A tyrosine on one of the target's helices lay at the centre of the modelled binding site, where the first two binding loops of a nanobody met. The target was a type II toxin-antitoxin system RelE/ParE family toxin from an unclassified Flavobacterium, possibly a single domain of it. All structures and outcomes described here were computed, and none was confirmed by experiment.

Target sequence: MKIKFSKIAQLEYEEIIYYLYDNFGKEKATKFSDLLKQNLKQVKQFPESFSFFQNTDKRKFMVNPYITVIYYVNKDLECVEILNFWFNRSNPEVLLQHL

Starting nanobody (126 residues): QVQLVESGGGLVQAGGSLRLSCAASGRTSSLHAMGWFRQAQGKEREFVATITFIFDSTYYTNSVKGRFTISRDDATNTVYLQMNSLKPEDTAIYYCAARDISNRRSPRDEGGYDYWGQGTQVTVSS

The two are predicted to dock like this:
């Protein structure tokens, strides 16, 4: 399947990278990017291998203990849609209002 | 350190095609994008195309849209520029550039790239 990032997810990814770089340095930012790449390879090959996010038709995986990725498997378009990056301790009700 | 090696340049007739390659080696794990710039004799270097690594998003300067296609091979850290329907005004030295994870400047500007190749000449004759 192809992977596509929403505009919002692209902005959230960049914000996470800059935050990691500024607070923890280049090595930490690079590690996050590498972990995400590994997760994306698994999702591309096995799109339904990760659990559902709350009681939605969206799925999730954790890149690290602090960051979760929300995605949707669009079988009609044969595409995995990366929707959001989400901080694990944030209130999920706010994110759900936007899904 | 990141090293970029371009190949595929040459002489071609107008309307013809060329495919440029750029292989990245060294400490490539922090690269987030690679792209192509070109410099015609007597002119400033200008943006041509870029591809982002996480999103696989592509961007092109207007004069090449529909004629040029940028792509990458993730396994080999190689980026390609397929140039079709070439025109004499496409004649330039084409430079590969790579963007580090720490760079926050625009990927359409030279300042958005941290590593540069030596360039490969493309000459399009009438």
């Amino acid at each position: 399947m192809k992977i596509k990032f929403s505009k919002i997810a692209q902005l959230e990814y960049e914000e996470i990278i800059y935050y990691l770089y500024d607070n923890f340095g280049k090595e930490k930012a690079t590690k996050f990017s590498d972990l995400l790449k590994q997760n994306l390879k698994q999702v591309k090959q096995f799109p339904e291998s990760f659990s559902f996010f709350q009681n939605t038709d969206k799925r999730k995986f954790m890149v690290n203990p602090y960051i979760t990725v929300i995605y949707y498997v669009n079988k009609d378009l044969e595409c995995v849609e990366i929707l959001n990056f989400w901080f694990n301790r944030s209130n999920p009700e706010v994110l759900l209002q936007h899904l | 350190q990141v090293q970029l090696v371009e190949s595929g340049g040459g002489l071609v007739q107008a309307g013809g095609s060329l495919r440029l390659s750029c292989a990245a080696s060294g400490r490539t794990s922090s690269l987030h994008a690679m792209g192509w710039f070109r410099q015609a004799q007597g002119k400033e270097r200008e943006f041509v195309a870029t591809i982002t690594f996480i999103f696989d998003s592509t961007y092109y300067t207007n004069s090449v849209k529909g004629r040029f296609t940028i792509s990458r091979d993730d396994a080999t850290n190689t980026v390609y520029l397929q140039m079709n329907s070439l025109k004499p005004e496409d004649t330039a030295i084409y430079y590969c550039a790579a963007r580090d994870i720490s760079n926050r400047r625009s990927p359409r500007d030279e300042g958005g790239y941290d590593y540069w190749g030596q360039g490969t000449q493309v000459t399009v004759s009438s």

Numbering runs sequentially along each chain, not by an antibody scheme. The tyrosine, target Y13, was surrounded by binder H32 from CDR1 and binder I54 and F55 from CDR2. The binder's CDR3 lay along a helical stretch that included target I17, Y18, Y21, D22, K26 and A29. Each mutant was made from the best design so far and compared with it.

## Mutant 1: L31->R

The CDR1 edit L31->R probably left the nanobody binding far less tightly, according to the prediction. L31 had no steady target contact, and the arginine only grazed target K37, while neighbouring binder H32 lost its packing against target I17. A positive charge near a lysine may have unsettled the loop. The edit was discarded.

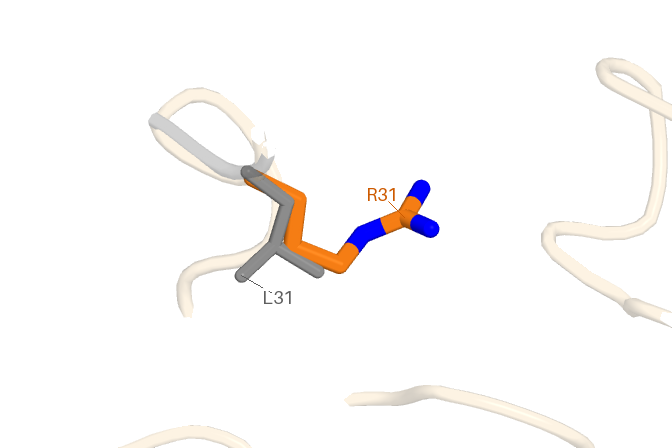
Binder edit L31->R, with the old side chain gray and the new one orange; target residues, blue in close-ups, are too distant to be drawn here. Only one of the repeated predictions is pictured each time, with dashes for its possible hydrogen bonds; some don't hold up in repeat predictions, and the text doesn't count them.

## Mutant 2: S30->G, F55->D, Y59->W, I101->T

With S30->G, F55->D, Y59->W and I101->T, predicted affinity fell sharply, and no reliable binding pose emerged. Binder F55 had rested against target F5, Q10 and Y13, and binder I101 against target I17, K26 and A29, whereas binder S30 and Y59 made only glancing contact. Making two hydrophobic residues polar was a plausible cause, although no edit was isolated.

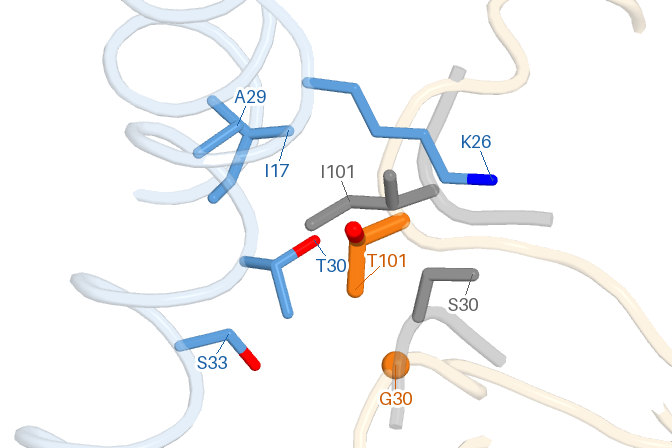
Binder edits I101->T and S30->G, with target I17, K26, A29, T30 and S33.

## Mutant 3: S29->N, I54->N, Y59->R, R104->F

The mutant carrying S29->N, I54->N, Y59->R and R104->F showed greatly reduced computed binding and could not be placed with confidence. Binder S29 and Y59 had been peripheral. Binder I54, however, had packed against target F5, Y13 and K37, and binder R104 had formed a salt bridge with target D22, which phenylalanine cannot make. Either loss could have contributed.

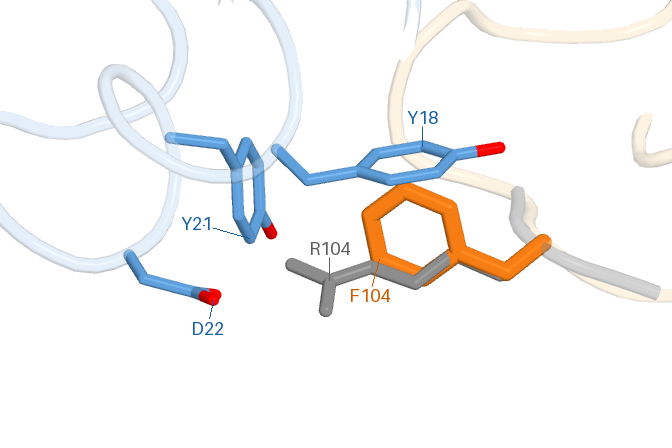
Binder edit R104->F, laid onto the earlier design's pose, with target Y18, Y21 and D22.

## Mutant 4: D100->T

The modelled effect of D100->T in CDR3 was a large reduction in binding. The aspartate had formed a salt bridge with target K26, and with a neutral threonine in its place the complex had no dependable pose. This suggested that the charge pair helped to anchor CDR3.

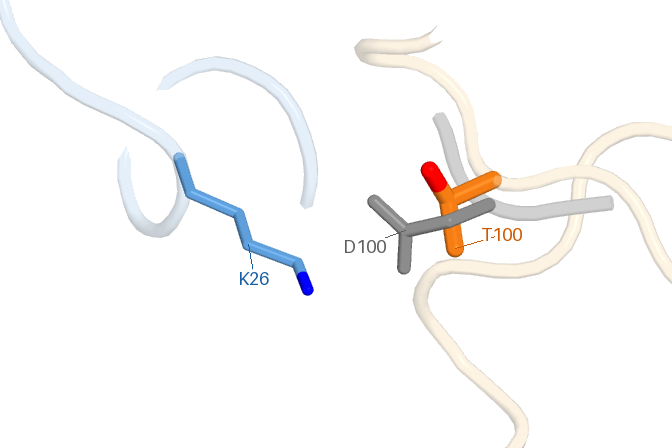
Binder edit D100->T, with target K26.

## Mutant 5: S29->W

Against the best design so far, S29->W likely lost on predicted binding. The CDR1 serine had brushed target T30, D34 and K37, and the tryptophan settled against T30. Target K26 gained packing from binder S30 but lost it from binder I101. The bulky ring's new contact apparently did not pay for that rearrangement.

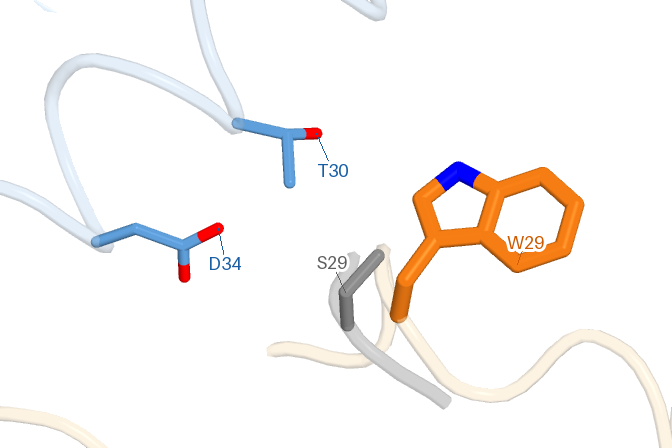
Binder edit S29->W, with target T30 and D34.

## Mutant 6: S102->K

S102->K was predicted to leave the nanobody binding much less tightly. Like the serine before it, this CDR3 lysine lay against target Y21, but binder I101 no longer packed against target K26. The contacts alone did not explain so large a drop, though a long, charged side chain may have fitted poorly beside the ring.

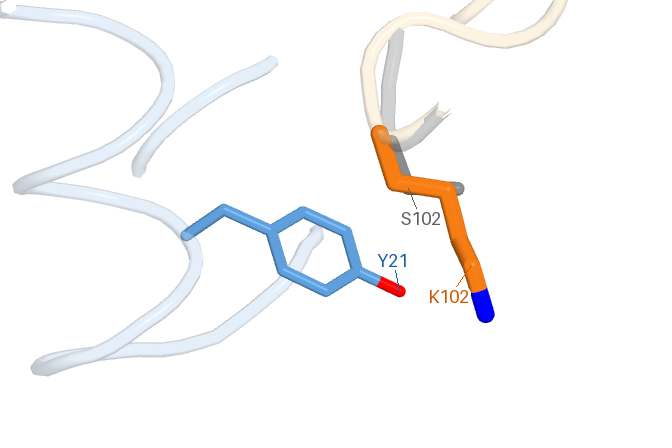
Binder edit S102->K, with target Y21.

## Mutant 7: H32->Q, F55->S, I101->F, N103->S

For H32->Q, F55->S, I101->F and N103->S together, computed affinity was far down. Binder Q32 kept none of the histidine's contacts with target Y13 and I17, and binder S55 retained only target F5. Binder F101 exchanged target K26 for T30 and S33, while binder S103 made a backbone hydrogen bond to target Y18. Binder I54 also reached target L36 and L40. These gains may have been outweighed by the uncovering of target Y13.

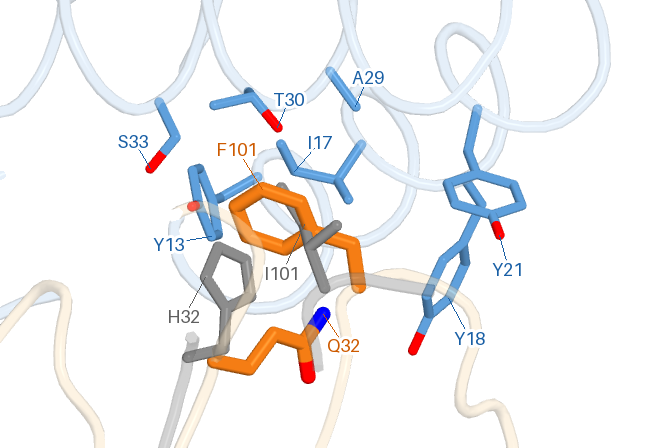
Binder edits I101->F and H32->Q, with target residues including Y13, I17, A29, T30 and S33.

## Mutant 8: I54->H

The I54->H mutant showed much weaker predicted binding. The CDR2 isoleucine had fitted among target F5, Y13 and K37, whose rings and long lysine stem offer a largely nonpolar surface. Histidine, flatter and more polar, gave no convincing pose, consistent with a need for a hydrophobic side chain here.

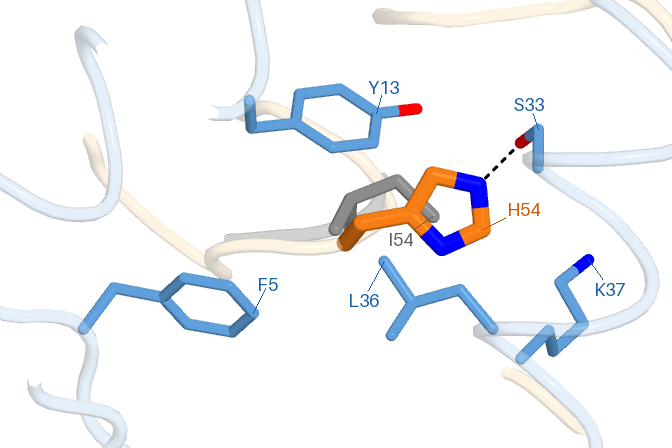
Binder edit I54->H, with target F5, Y13, S33, L36 and K37.

## Mutant 9: S102->R

What S102->R did to modelled binding was to reduce it severely. The serine had rested on target Y21, whereas the arginine mutant could not be positioned reliably. Both long, positive residues tried here had now fared badly, pointing to size, charge or both. The starting design remained the best design so far.

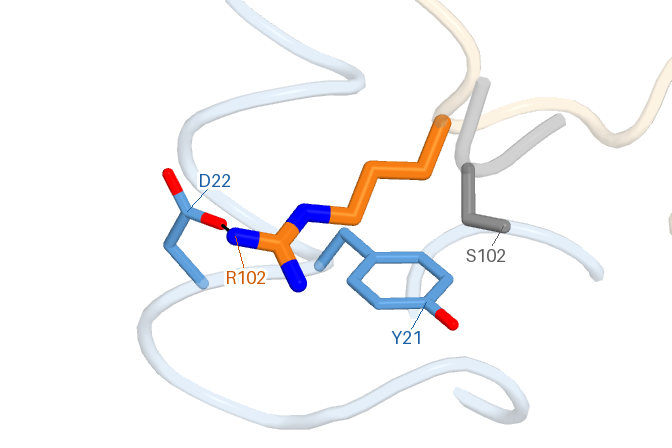
Binder edit S102->R, with target Y21 and D22.

## Mutant 10: S102->G

Against the starting design, S102->G likely won on predicted binding. Glycine only skimmed target Y21, but binder I101 now packed against that ring in place of target K26. Removing the side chain may have let CDR3 settle more comfortably around the tyrosine, which would also fit the results for lysine and arginine. The edit was carried forward.

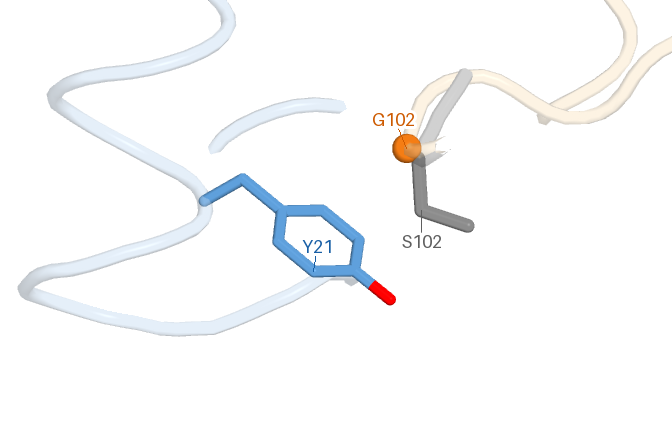
Binder edit S102->G, with target Y21.

## Mutant 11: R104->V

R104->V was expected to leave the nanobody holding the target far less tightly. Valine preserved this CDR3 position's packing against target Y18 but lost the salt bridge to target D22. Nonpolar contact alone therefore seemed insufficient where arginine had supplied both a packing surface and a complementary charge.

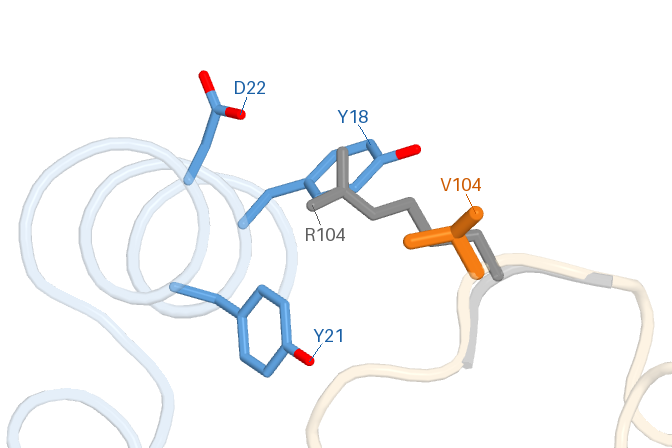
Binder edit R104->V, with target Y18, Y21 and D22.

## Mutant 12: H32->Q, M34->E, S57->D, I101->F

With H32->Q, M34->E, S57->D and I101->F, predicted affinity dropped steeply. Binder D57 gained a hydrogen bond to target Q10, and binder F101 extended onto target T30 and S33, but binder Q32 again had no stable partner. Binder position 34 made no steady contact before or after; it usually points into the nanobody core, where a charge could be costly. The individual effects could not be separated.

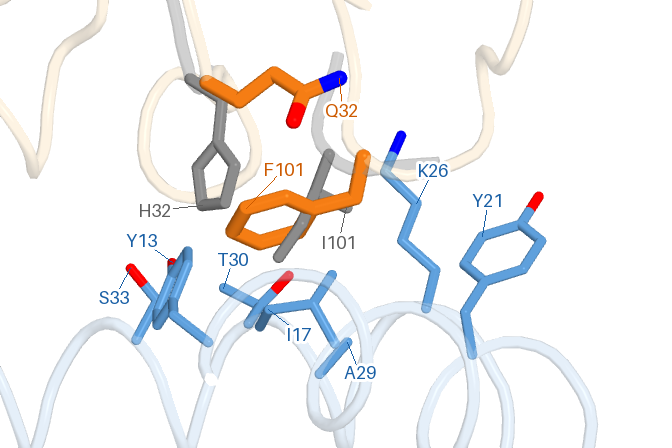
Binder edits I101->F and H32->Q, with target residues including Y13, I17, Y21, T30 and S33.

## Mutant 13: S30->K, I54->T, G102->R, R104->K

The mutant combining S30->K, I54->T, G102->R and R104->K showed far poorer computed binding and no trustworthy pose. It altered the residue resting on target T30, shrank the hydrophobic group against target F5 and Y13, placed arginine beside target Y21 and shortened the partner of target D22. Arginine at binder position 102 had already done badly alone, but any of the edits may have contributed.

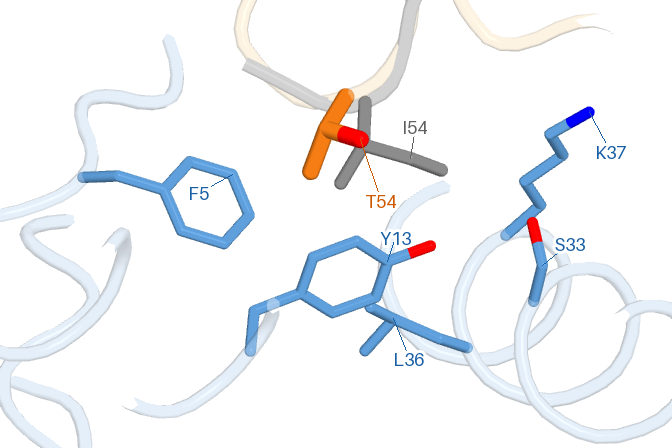
Binder edit I54->T, laid onto the earlier design's pose, with target F5, Y13, S33, L36 and K37.

## Mutant 14: I101->F

The predicted effect of I101->F alone was to weaken binding greatly. Phenylalanine kept target I17 and A29, gave up Y21 and spread onto T30 and S33. Binder H32 meanwhile lost its hydrogen bond to target Y13 and its packing against target I17. The larger ring seemed to crowd CDR1, as binder position 32 had also lost contacts in mutants 7 and 12.

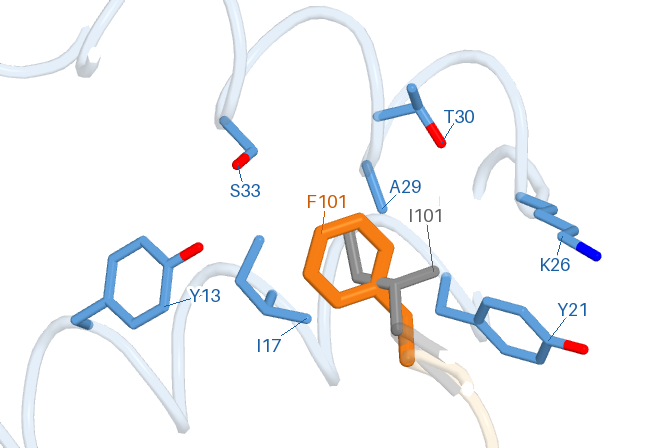
Binder edit I101->F, with target residues including Y13, I17, Y21, A29, T30 and S33.

## Mutant 15: D100->Q

Against the best design so far, D100->Q likely lost by a wide margin on modelled binding. Glutamine still lay against target K26 but could not form the salt bridge, and binder I101 lost its packing against target Y21. Together with the threonine result, this implied that the negative charge mattered.

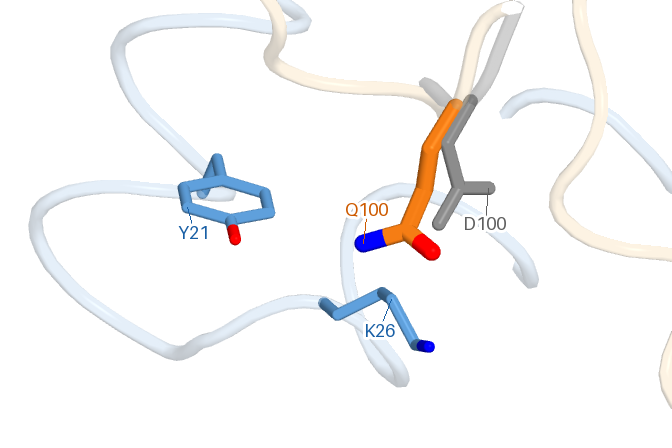
Binder edit D100->Q, with target Y21 and K26.

## Mutant 16: Y115->F

In the prediction, Y115->F left the nanobody binding about as tightly as before. This tyrosine at the end of CDR3 had only grazed target K26, and phenylalanine made no steady contact. The hydroxyl appeared to contribute little, and the edit was not retained.

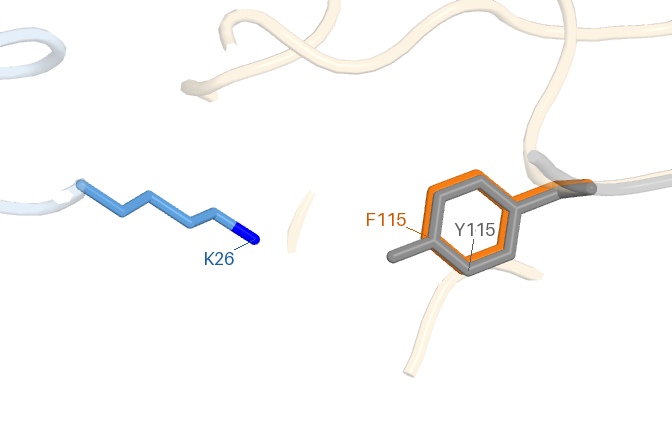
Binder edit Y115->F, with target K26.

## Mutant 17: H32->Q

With H32->Q alone, predicted affinity went up. Glutamine gave up the histidine's packing against target Y13 and I17, but kept the hydrogen bond to Y13 and added one to target S33. Binder I101 shifted from target Y21 back to K26. A flexible amide, able to donate and accept hydrogen bonds, plausibly suited these two hydroxyls. The same glutamine had made neither bond in mutants 7 and 12, perhaps because binder F101 occupied the space by target S33. The edit was carried forward with S102->G.

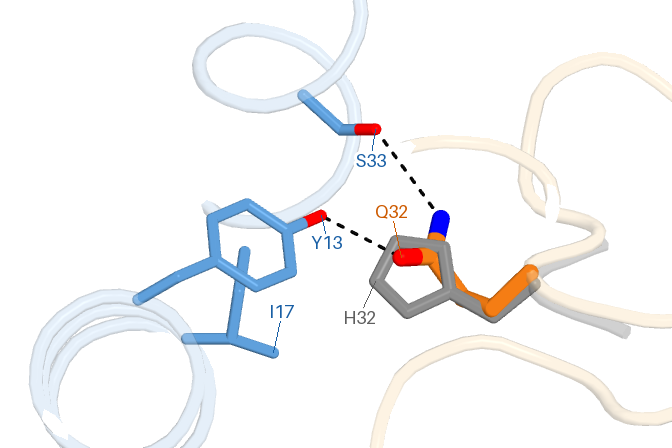
Binder edit H32->Q, with target Y13, I17 and S33.

## Mutant 18: S29->T, I101->T, R104->G, Y115->H

The mutant with S29->T, I101->T, R104->G and Y115->H showed greatly reduced predicted binding, in a shifted pose. Binder T101 and G104 made only faint contacts, binder H115 had no steady one, and the salt bridge to target D22 disappeared along with binder Q32's hydrogen bonds. A backbone hydrogen bond from binder T29 to target K37 and new contacts between binder R105 and target Y21 did not compensate. Weakened CDR3 anchoring was a likely explanation.

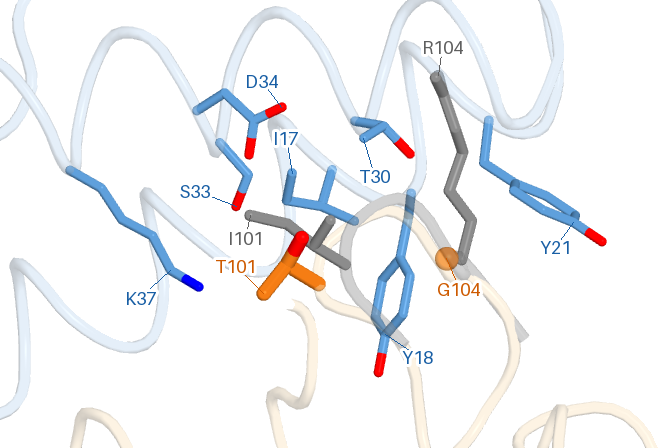
Binder edits I101->T and R104->G, with the old binder laid onto the new pose, and target residues including I17, Y18, Y21, T30 and S33.

## Mutant 19: T52->N, F53->L, D56->G, Y115->I

The combined effect of T52->N, F53->L and D56->G in CDR2 and Y115->I in CDR3 was to improve computed binding. None of the new residues contacted the target steadily, and of the old ones only Y115 had brushed target K26. Elsewhere, binder S29 gained a backbone hydrogen bond to target K37, and binder I54 lost its packing against target F5. The contacts did not clearly explain the gain, which may have reflected altered loop shape. All four edits were kept, with none individually credited.

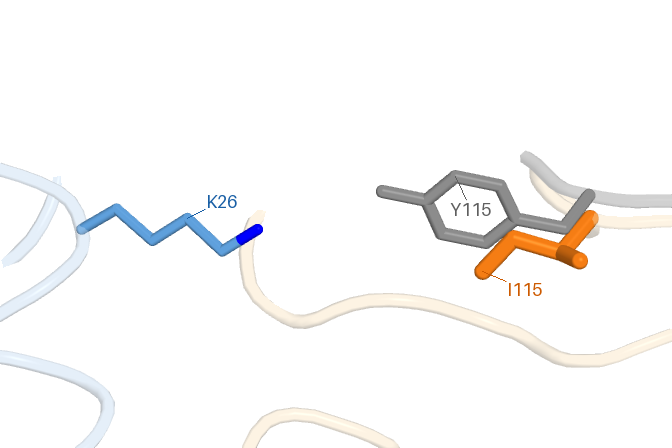
Binder edit Y115->I, with target K26.

## The resulting design and the target's preferences

Mutant 19 was the best design overall, with far better predicted binding than the start and a confidently modelled interface. It carried H32->Q, T52->N, F53->L, D56->G, S102->G and Y115->I.

Final sequence: QVQLVESGGGLVQAGGSLRLSCAASGRTSSLQAMGWFRQAQGKEREFVATINLIFGSTYYTNSVKGRFTISRDDATNTVYLQMNSLKPEDTAIYYCAARDIGNRRSPRDEGGYDIWGQGTQVTVSS

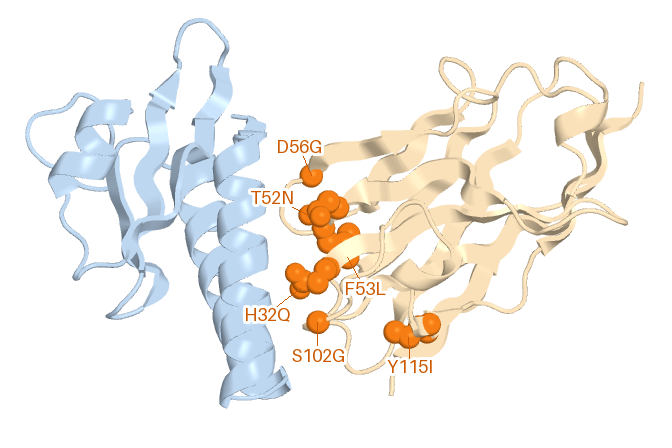
The whole final complex, with the target pale blue, the binder pale orange and side chains that differ from the start as orange spheres.

The predictions favored a hydrophobic centre flanked by matched charges. Binder I54 and F55 covered target Y13 and its neighbours, while an aliphatic binder I101 fitted against target I17, K26 and A29. The preferred charges were an acid at binder position 100, facing target K26, and arginine at 104, spanning target Y18 and D22. Glutamine was favored at binder position 32, bridging target Y13 and S33, and glycine at 102, beside target Y21. A salt bridge between binder R27 and target E27 was also present but was never tested by an edit.

The predictions disfavored neutral replacements at binder positions 100 and 104, polar residues at 54, phenylalanine at 101, long positive side chains at 31 and 102, and tryptophan at 29. Polar residues at 55 and 101 also fared poorly, though only in combination with other edits. Predicted binding improved when the hydrophobic anchors and salt bridges stayed in place and the residues around them were adjusted.